The target is a thioesterase from Bacteroidota.

Target sequence: MDIKEVLKKFKYKTEIPIRFSDMDMFGHANNAVYLTYFEQARSNYWKDIIKWDWKKTGIIVAKAEVNYIKPIVLDEQIIAYVKTSRLGNSSWDIEYVLVCINEDETESLRTHGKSVQVAIDYQTNKPTPIPAEERYLMKNYDDIWLNEV

Starting binder: DDDDEELEEEIILRIAELIARFIADPASFDEIEPELEDLVEKLAELEGLEVEKIEPNESEGFGGPYIEALLVRPDDGSRVVFVFYEDSPDDSQ

All structures and binding outcomes here are computed predictions, not measurements.

## Candidate 1: Phe82Trp

Binder Phe82, on strand 3, rests against target Lys63 and Glu65. With tryptophan in its place, predicted affinity rises, and this becomes the working design. Trp82 keeps both contacts and adds a hydrogen bond to Glu65. Its ring NH, a donor that phenylalanine lacks, probably explains the gain.

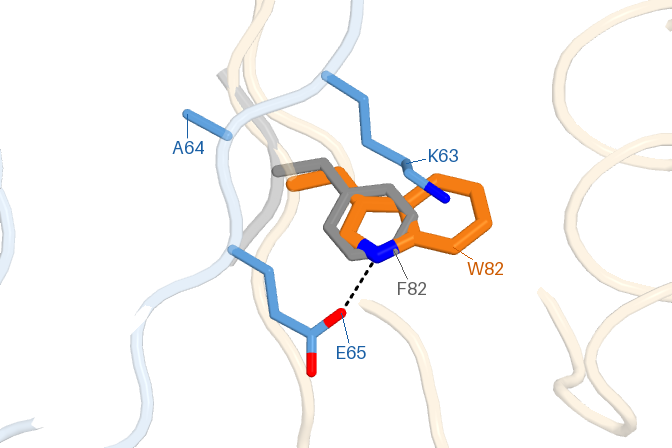
Phe82Trp beside target Lys63 and Glu65, with the old side chain gray, the new one orange and target residues blue. These views use one predicted model apiece and draw its polar contacts as dashes; a bond that most other predictions lack is treated as absent in the text.

## Candidate 2: Glu8Arg and Glu86Arg

Binder Glu8, on helix 1, now only grazes target Lys63, while the binder's loop residue Glu86 lies against target Ile60. Computed binding goes up when both become arginine, and both are carried forward. The binder's new Arg86 reaches target Tyr122 as well as Ile60, which may help. Arg8 sits near the target's positive Lys63, Arg86 and Lys114, hardly an obvious benefit. Neither mutation can be credited alone.

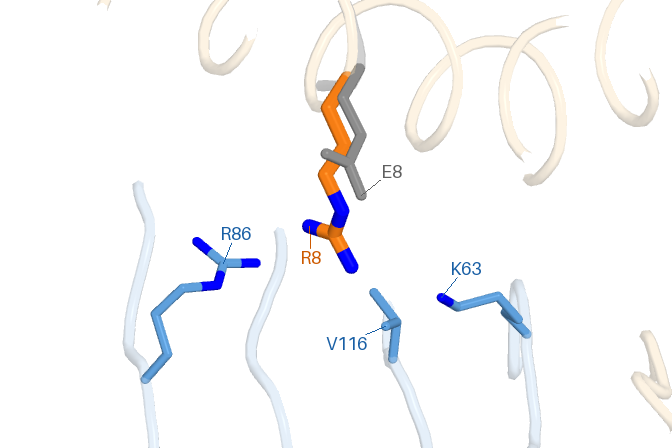
Glu8Arg with target Lys63, Arg86 and Val116.

## Candidate 3: Glu17Met and Gly61Asn

On helix 1, binder Glu17 touches target Lys126; the binder's loop residue Gly61 brushes target Thr36 and Glu39. The pair is predicted to be tolerated, with no clear change, and the working design stays. Met17 contacts Lys126 and Pro127, and Asn61 leans on Thr36. Binder Ala20 loses target Asn125, so small gains and losses may cancel.

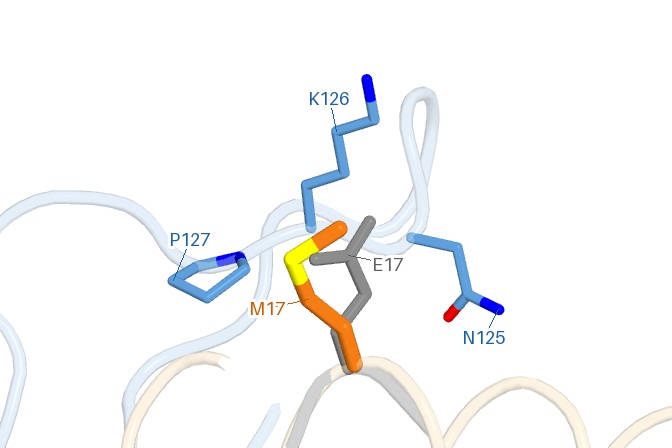
Glu17Met near target Asn125, Lys126 and Pro127.

## Candidate 4: Pro89Tyr

Binder Pro89, in the loop after strand 3, sits against target Trp54. The modelled interaction gets much weaker with tyrosine, which is rejected. Tyr89 lies against target Glu39 instead. Proline restricts the backbone, and a bulky replacement without that constraint may unsettle the loop.

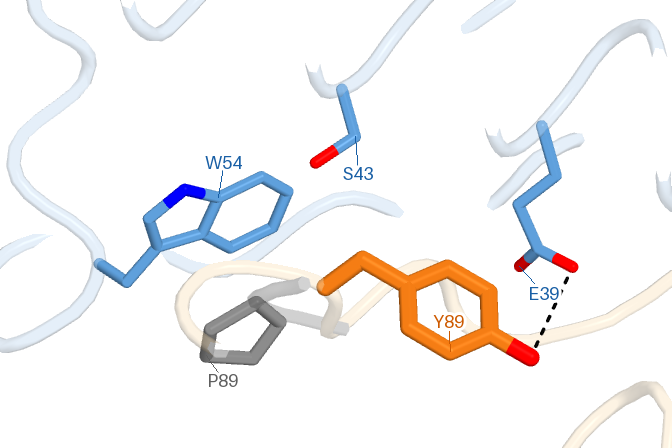
Pro89Tyr with target Glu39, Ser43 and Trp54.

## Candidate 5: Glu9Trp and Ala16Phe

Both positions are on binder helix 1. Glu9 forms a salt bridge with target Arg86 and a hydrogen bond to Ser91, while Ala16 nestles against target Ile60 and Val118. Predicted affinity falls sharply, and the pair is discarded. The binder can no longer be placed reliably, so new contacts are unknown. Lost polar bonds, crowding at position 16, or both could be responsible.

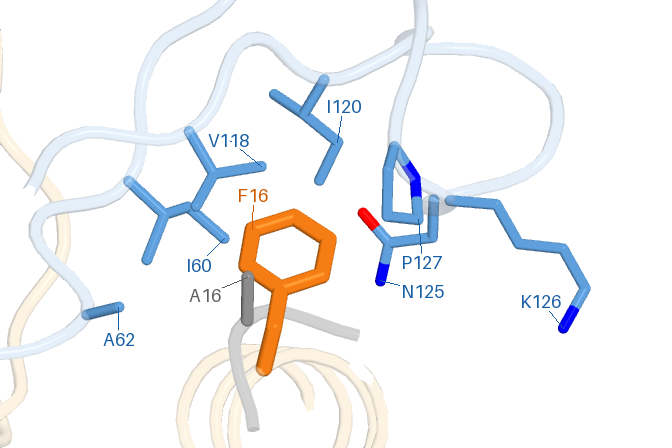
Ala16Phe amid target residues including Ile60, Ala62 and Val118.

## Candidate 6: Pro89Phe

Binder Pro89, the neighbor of target Trp54, now becomes phenylalanine. This is predicted to be very damaging, so proline stays. Phe89 touches Trp54 along with target Ser43, Trp46 and Lys47, yet the wider contact does not help. Both aromatic replacements suggest that proline's compact, rigid shape matters more than added surface.

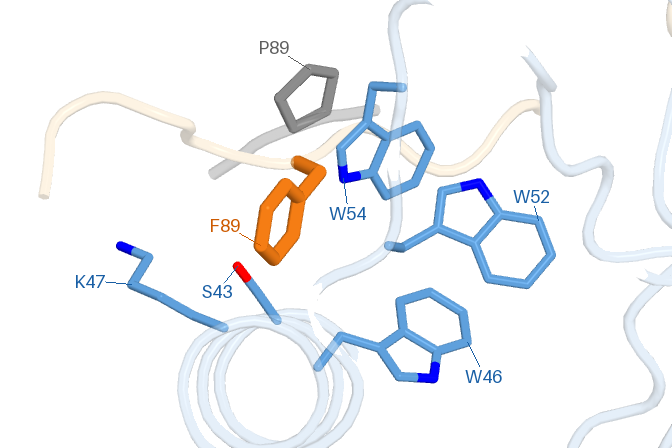
Pro89Phe with target Ser43, Trp46, Lys47 and Trp54.

## Candidate 7: Glu47Lys and Arg73Gln

Binder Glu47, on helix 2, pairs with target Lys63 despite the nearby negative Glu65. Binder Arg73, on strand 2, lightly touches target Glu65 and Asn67. Computed binding goes down steeply, and neither mutation is kept. Lys47 faces the positive target Lys63 and Lys114, and Gln73 makes no lasting contact. Trading a salt bridge for repulsion is a likely cause, though Gln73 may contribute.

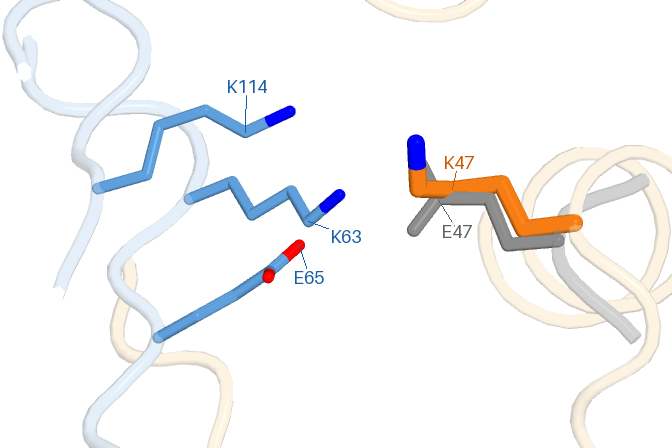
Glu47Lys near target Lys63, Glu65 and Lys114.

## Candidate 8: Phe62Tyr

From a binder loop, Phe62 meets Leu35 on a target helix. Tyrosine is predicted to impair binding and is not adopted. The Leu35 contact remains, but the added hydroxyl finds no hydrogen-bond partner on the target, so it may be costly to hold against this nonpolar surface.

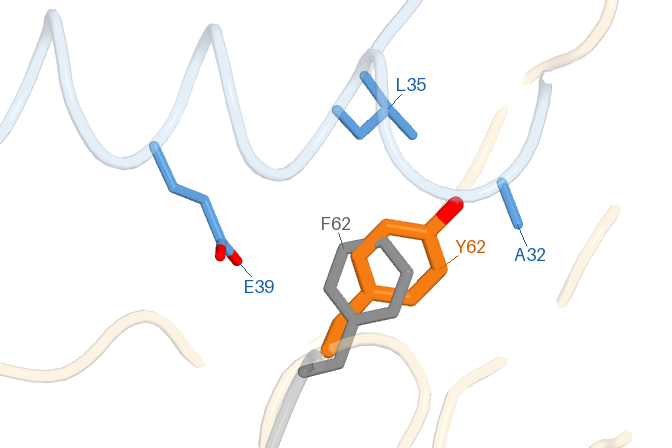
Phe62Tyr beside target Ala32, Leu35 and Glu39.

## Candidate 9: Arg86Trp

The binder's Arg86 lies along target Ile60 and Tyr122. With tryptophan, the modelled interaction gets weaker, so arginine remains. Trp86 adds target Gly58 and Ile120 to those contacts, while neighboring binder Asp87 loses target Trp46. The rigid ring may fit this loop less well than a flexible chain.

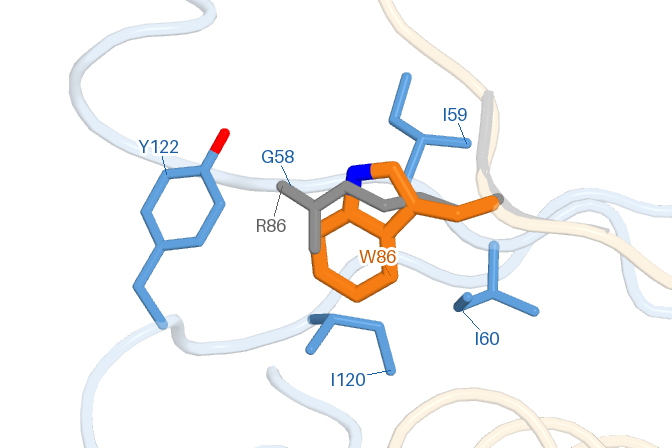
Binder Arg86Trp with target Gly58, Ile60, Ile120 and Tyr122.

## Candidate 10: Glu17Asp

Binder Glu17, which touches target Lys126, is shortened by one carbon. Predicted affinity falls a long way, and the mutation is dropped. Asp17 actually forms a salt bridge with Lys126, but binder Ala20 and Asp87 lose their contacts with target Asn125 and Trp46, respectively. Aspartate suits helices less well than glutamate or the methionine tried earlier, which may outweigh the charge pairing.

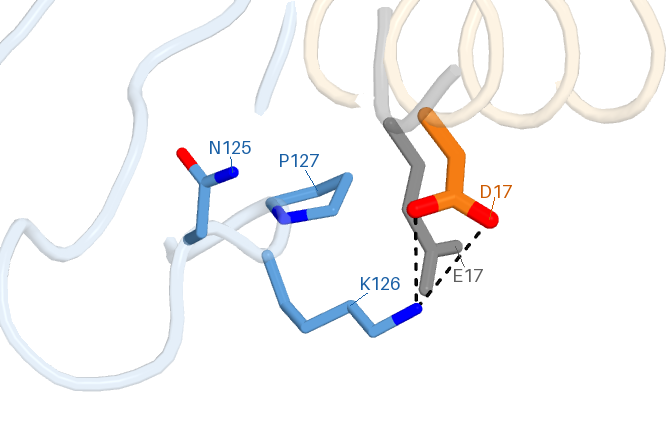
Glu17Asp near target Asn125, Lys126 and Pro127.

## Candidate 11: Phe84Val

Binder Phe84, on strand 3, covers target Ala62 and Lys63. Valine is predicted to be advantageous and joins the working design. Val84 touches only Lys63, but contacts along binder helix 1 change: Ile15 gains Ala62, and Glu9 hydrogen-bonds to the backbone of target Ser90 and Ser91, while Ala16 and Ala20 lose target Ile60 and Glu17 loses Lys126. The smaller, strand-favoring residue may let the helix settle differently.

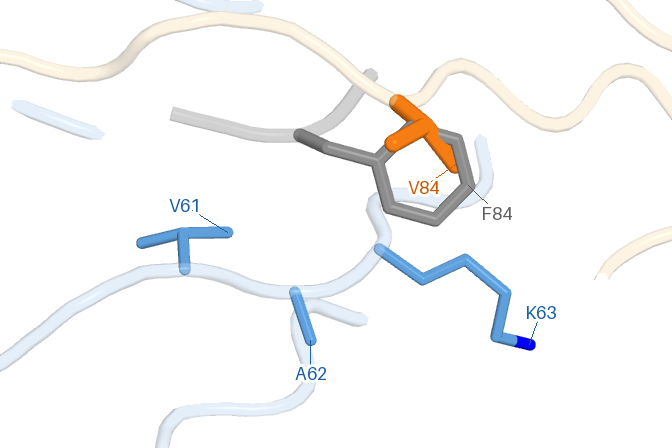
Phe84Val with target Val61, Ala62 and Lys63.

## Candidate 12: Leu36Phe

Leu36, on binder helix 2, has no persistent contact with the target. Computed binding goes down with phenylalanine, so leucine stays. Phe36 does not engage the target either, suggesting an indirect effect through the binder's own packing. Helix 1 gains some contacts but loses the Glu9 bonds to the backbone of target Ser90 and Ser91.

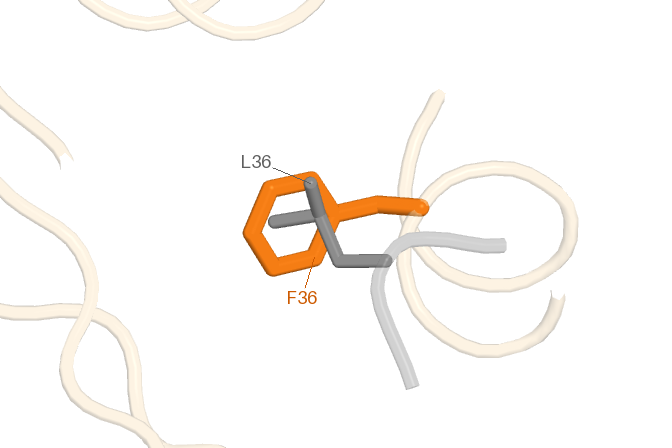
Leu36Phe, with no target residue close enough to draw.

## Candidate 13: Asp90Asn

The binder's loop residue Asp90 rests on target Trp54. Its neutral counterpart is predicted to impair binding severely and is set aside. The pose shifts: Asn90 leaves Trp54 and hydrogen-bonds to target Gln40 and Ser43, while binder Glu9 loses its bonds to the target backbone. The new bonds apparently cannot make up for the arrangement they replace.

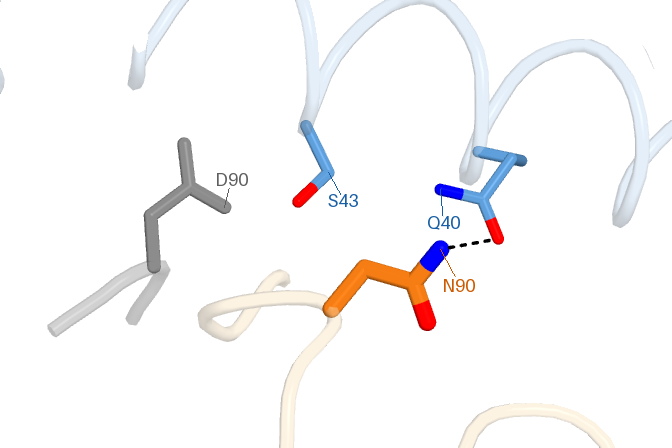
Asp90Asn near target Gln40 and Ser43, with the old binder laid onto the new pose.

## Candidate 14: Asp87Leu

In the same binder loop, Asp87 forms a salt bridge with target Arg42 and touches Val61, close to the negative Glu39. Predicted affinity falls with leucine, which is not retained. Leu87 only skims Glu39 and Val61, and binder Glu9 again loses its bonds to the target backbone. Losing the salt bridge probably costs more than escaping Glu39's repulsion saves.

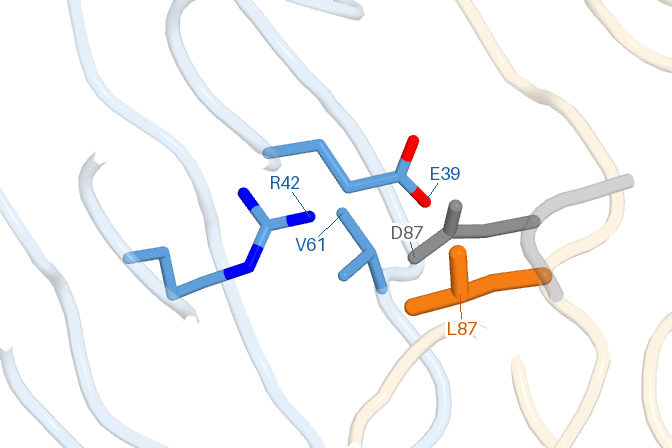
Asp87Leu with target Glu39, Arg42 and Val61.

## Candidate 15: Ala20Val and Val81Arg

Binder Ala20, on helix 1, is in marginal contact with target Ile60 and Asn125. Binder Val81, on strand 3, makes a backbone hydrogen bond with target Val66. The modelled interaction gets far weaker, and both mutations are discarded. Val20 presses on target Ile60, Ile120 and Asn125, while Arg81 loses the backbone bond and makes only glancing contacts. Disturbed strand pairing is a plausible cause, but crowding by Val20 cannot be excluded.

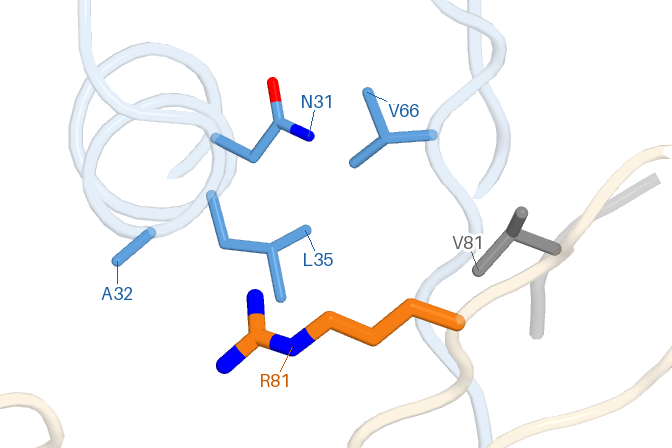
Val81Arg near target Asn31, Ala32, Leu35 and Val66.

## Candidate 16: Asp87Glu

Binder Asp87, the partner of target Arg42, gains one carbon and keeps its charge. The mutation is predicted to be highly damaging and is rejected. Glu87 retains the salt bridge and reaches target Trp46, Trp54 and Ile59, but loses Val61, and binder Glu9 loses its bonds to the target backbone. Taken with the leucine result, this suggests that both charge and length matter here.

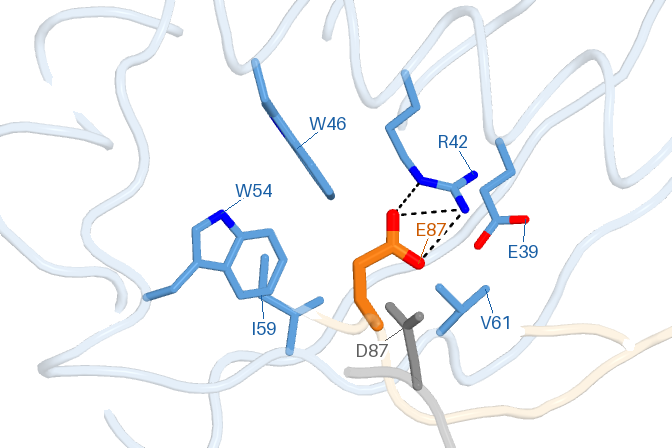
Asp87Glu with target Glu39, Arg42, Trp54 and Ile59, the old binder laid onto the new pose.

## What the predictions favor

The best design overall is candidate 11, carrying Glu8Arg, Phe82Trp, Phe84Val and Glu86Arg. Its predicted binding is far stronger than the starting binder's, and its interface is modelled with confidence.

Final binder: DDDDEELREEIILRIAELIARFIADPASFDEIEPELEDLVEKLAELEGLEVEKIEPNESEGFGGPYIEALLVRPDDGSRVVWVVYRDSPDDSQ

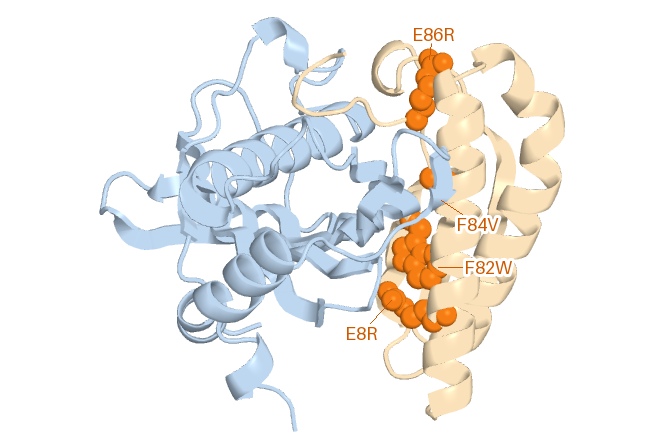
The final complex, with the target pale blue, the binder pale orange and side chains that differ from the start as orange spheres.

The predictions favor a binder strand paired with the target's, through backbone bonds from binder Val81 and Val83 to target Val66 and Ala64. Along it, they prefer tryptophan at 82, bonding to target Glu65, and the smaller valine at 84. Binder helix 1 supplies nonpolar side chains at 12, 13, 15, 16, 19 and 23 for target Ile60, Ala62, Val116, Val118 and Pro127, with Glu9 bonding to Ser90 and Ser91. Binder Phe62 covers target Ala32 and Leu35.

Around these contacts, the final model pairs binder Arg8 with target Asp93, Glu47 with Lys63, Arg73 with Glu65, and Asp87 with Arg42. The binder's last loop fares best with Arg86, Asp87, Pro89 and Asp90.

The predictions argue against aromatics at binder positions 36, 86 and 89, tyrosine at 62, aspartate at 17, and even conservative swaps at 87 and 90. Adding bulk at 9 and 16, or altering 47 with 73 or 20 with 81, is also disfavored, though only tested in pairs. Extra contacts alone do not ensure stronger predicted binding to this target.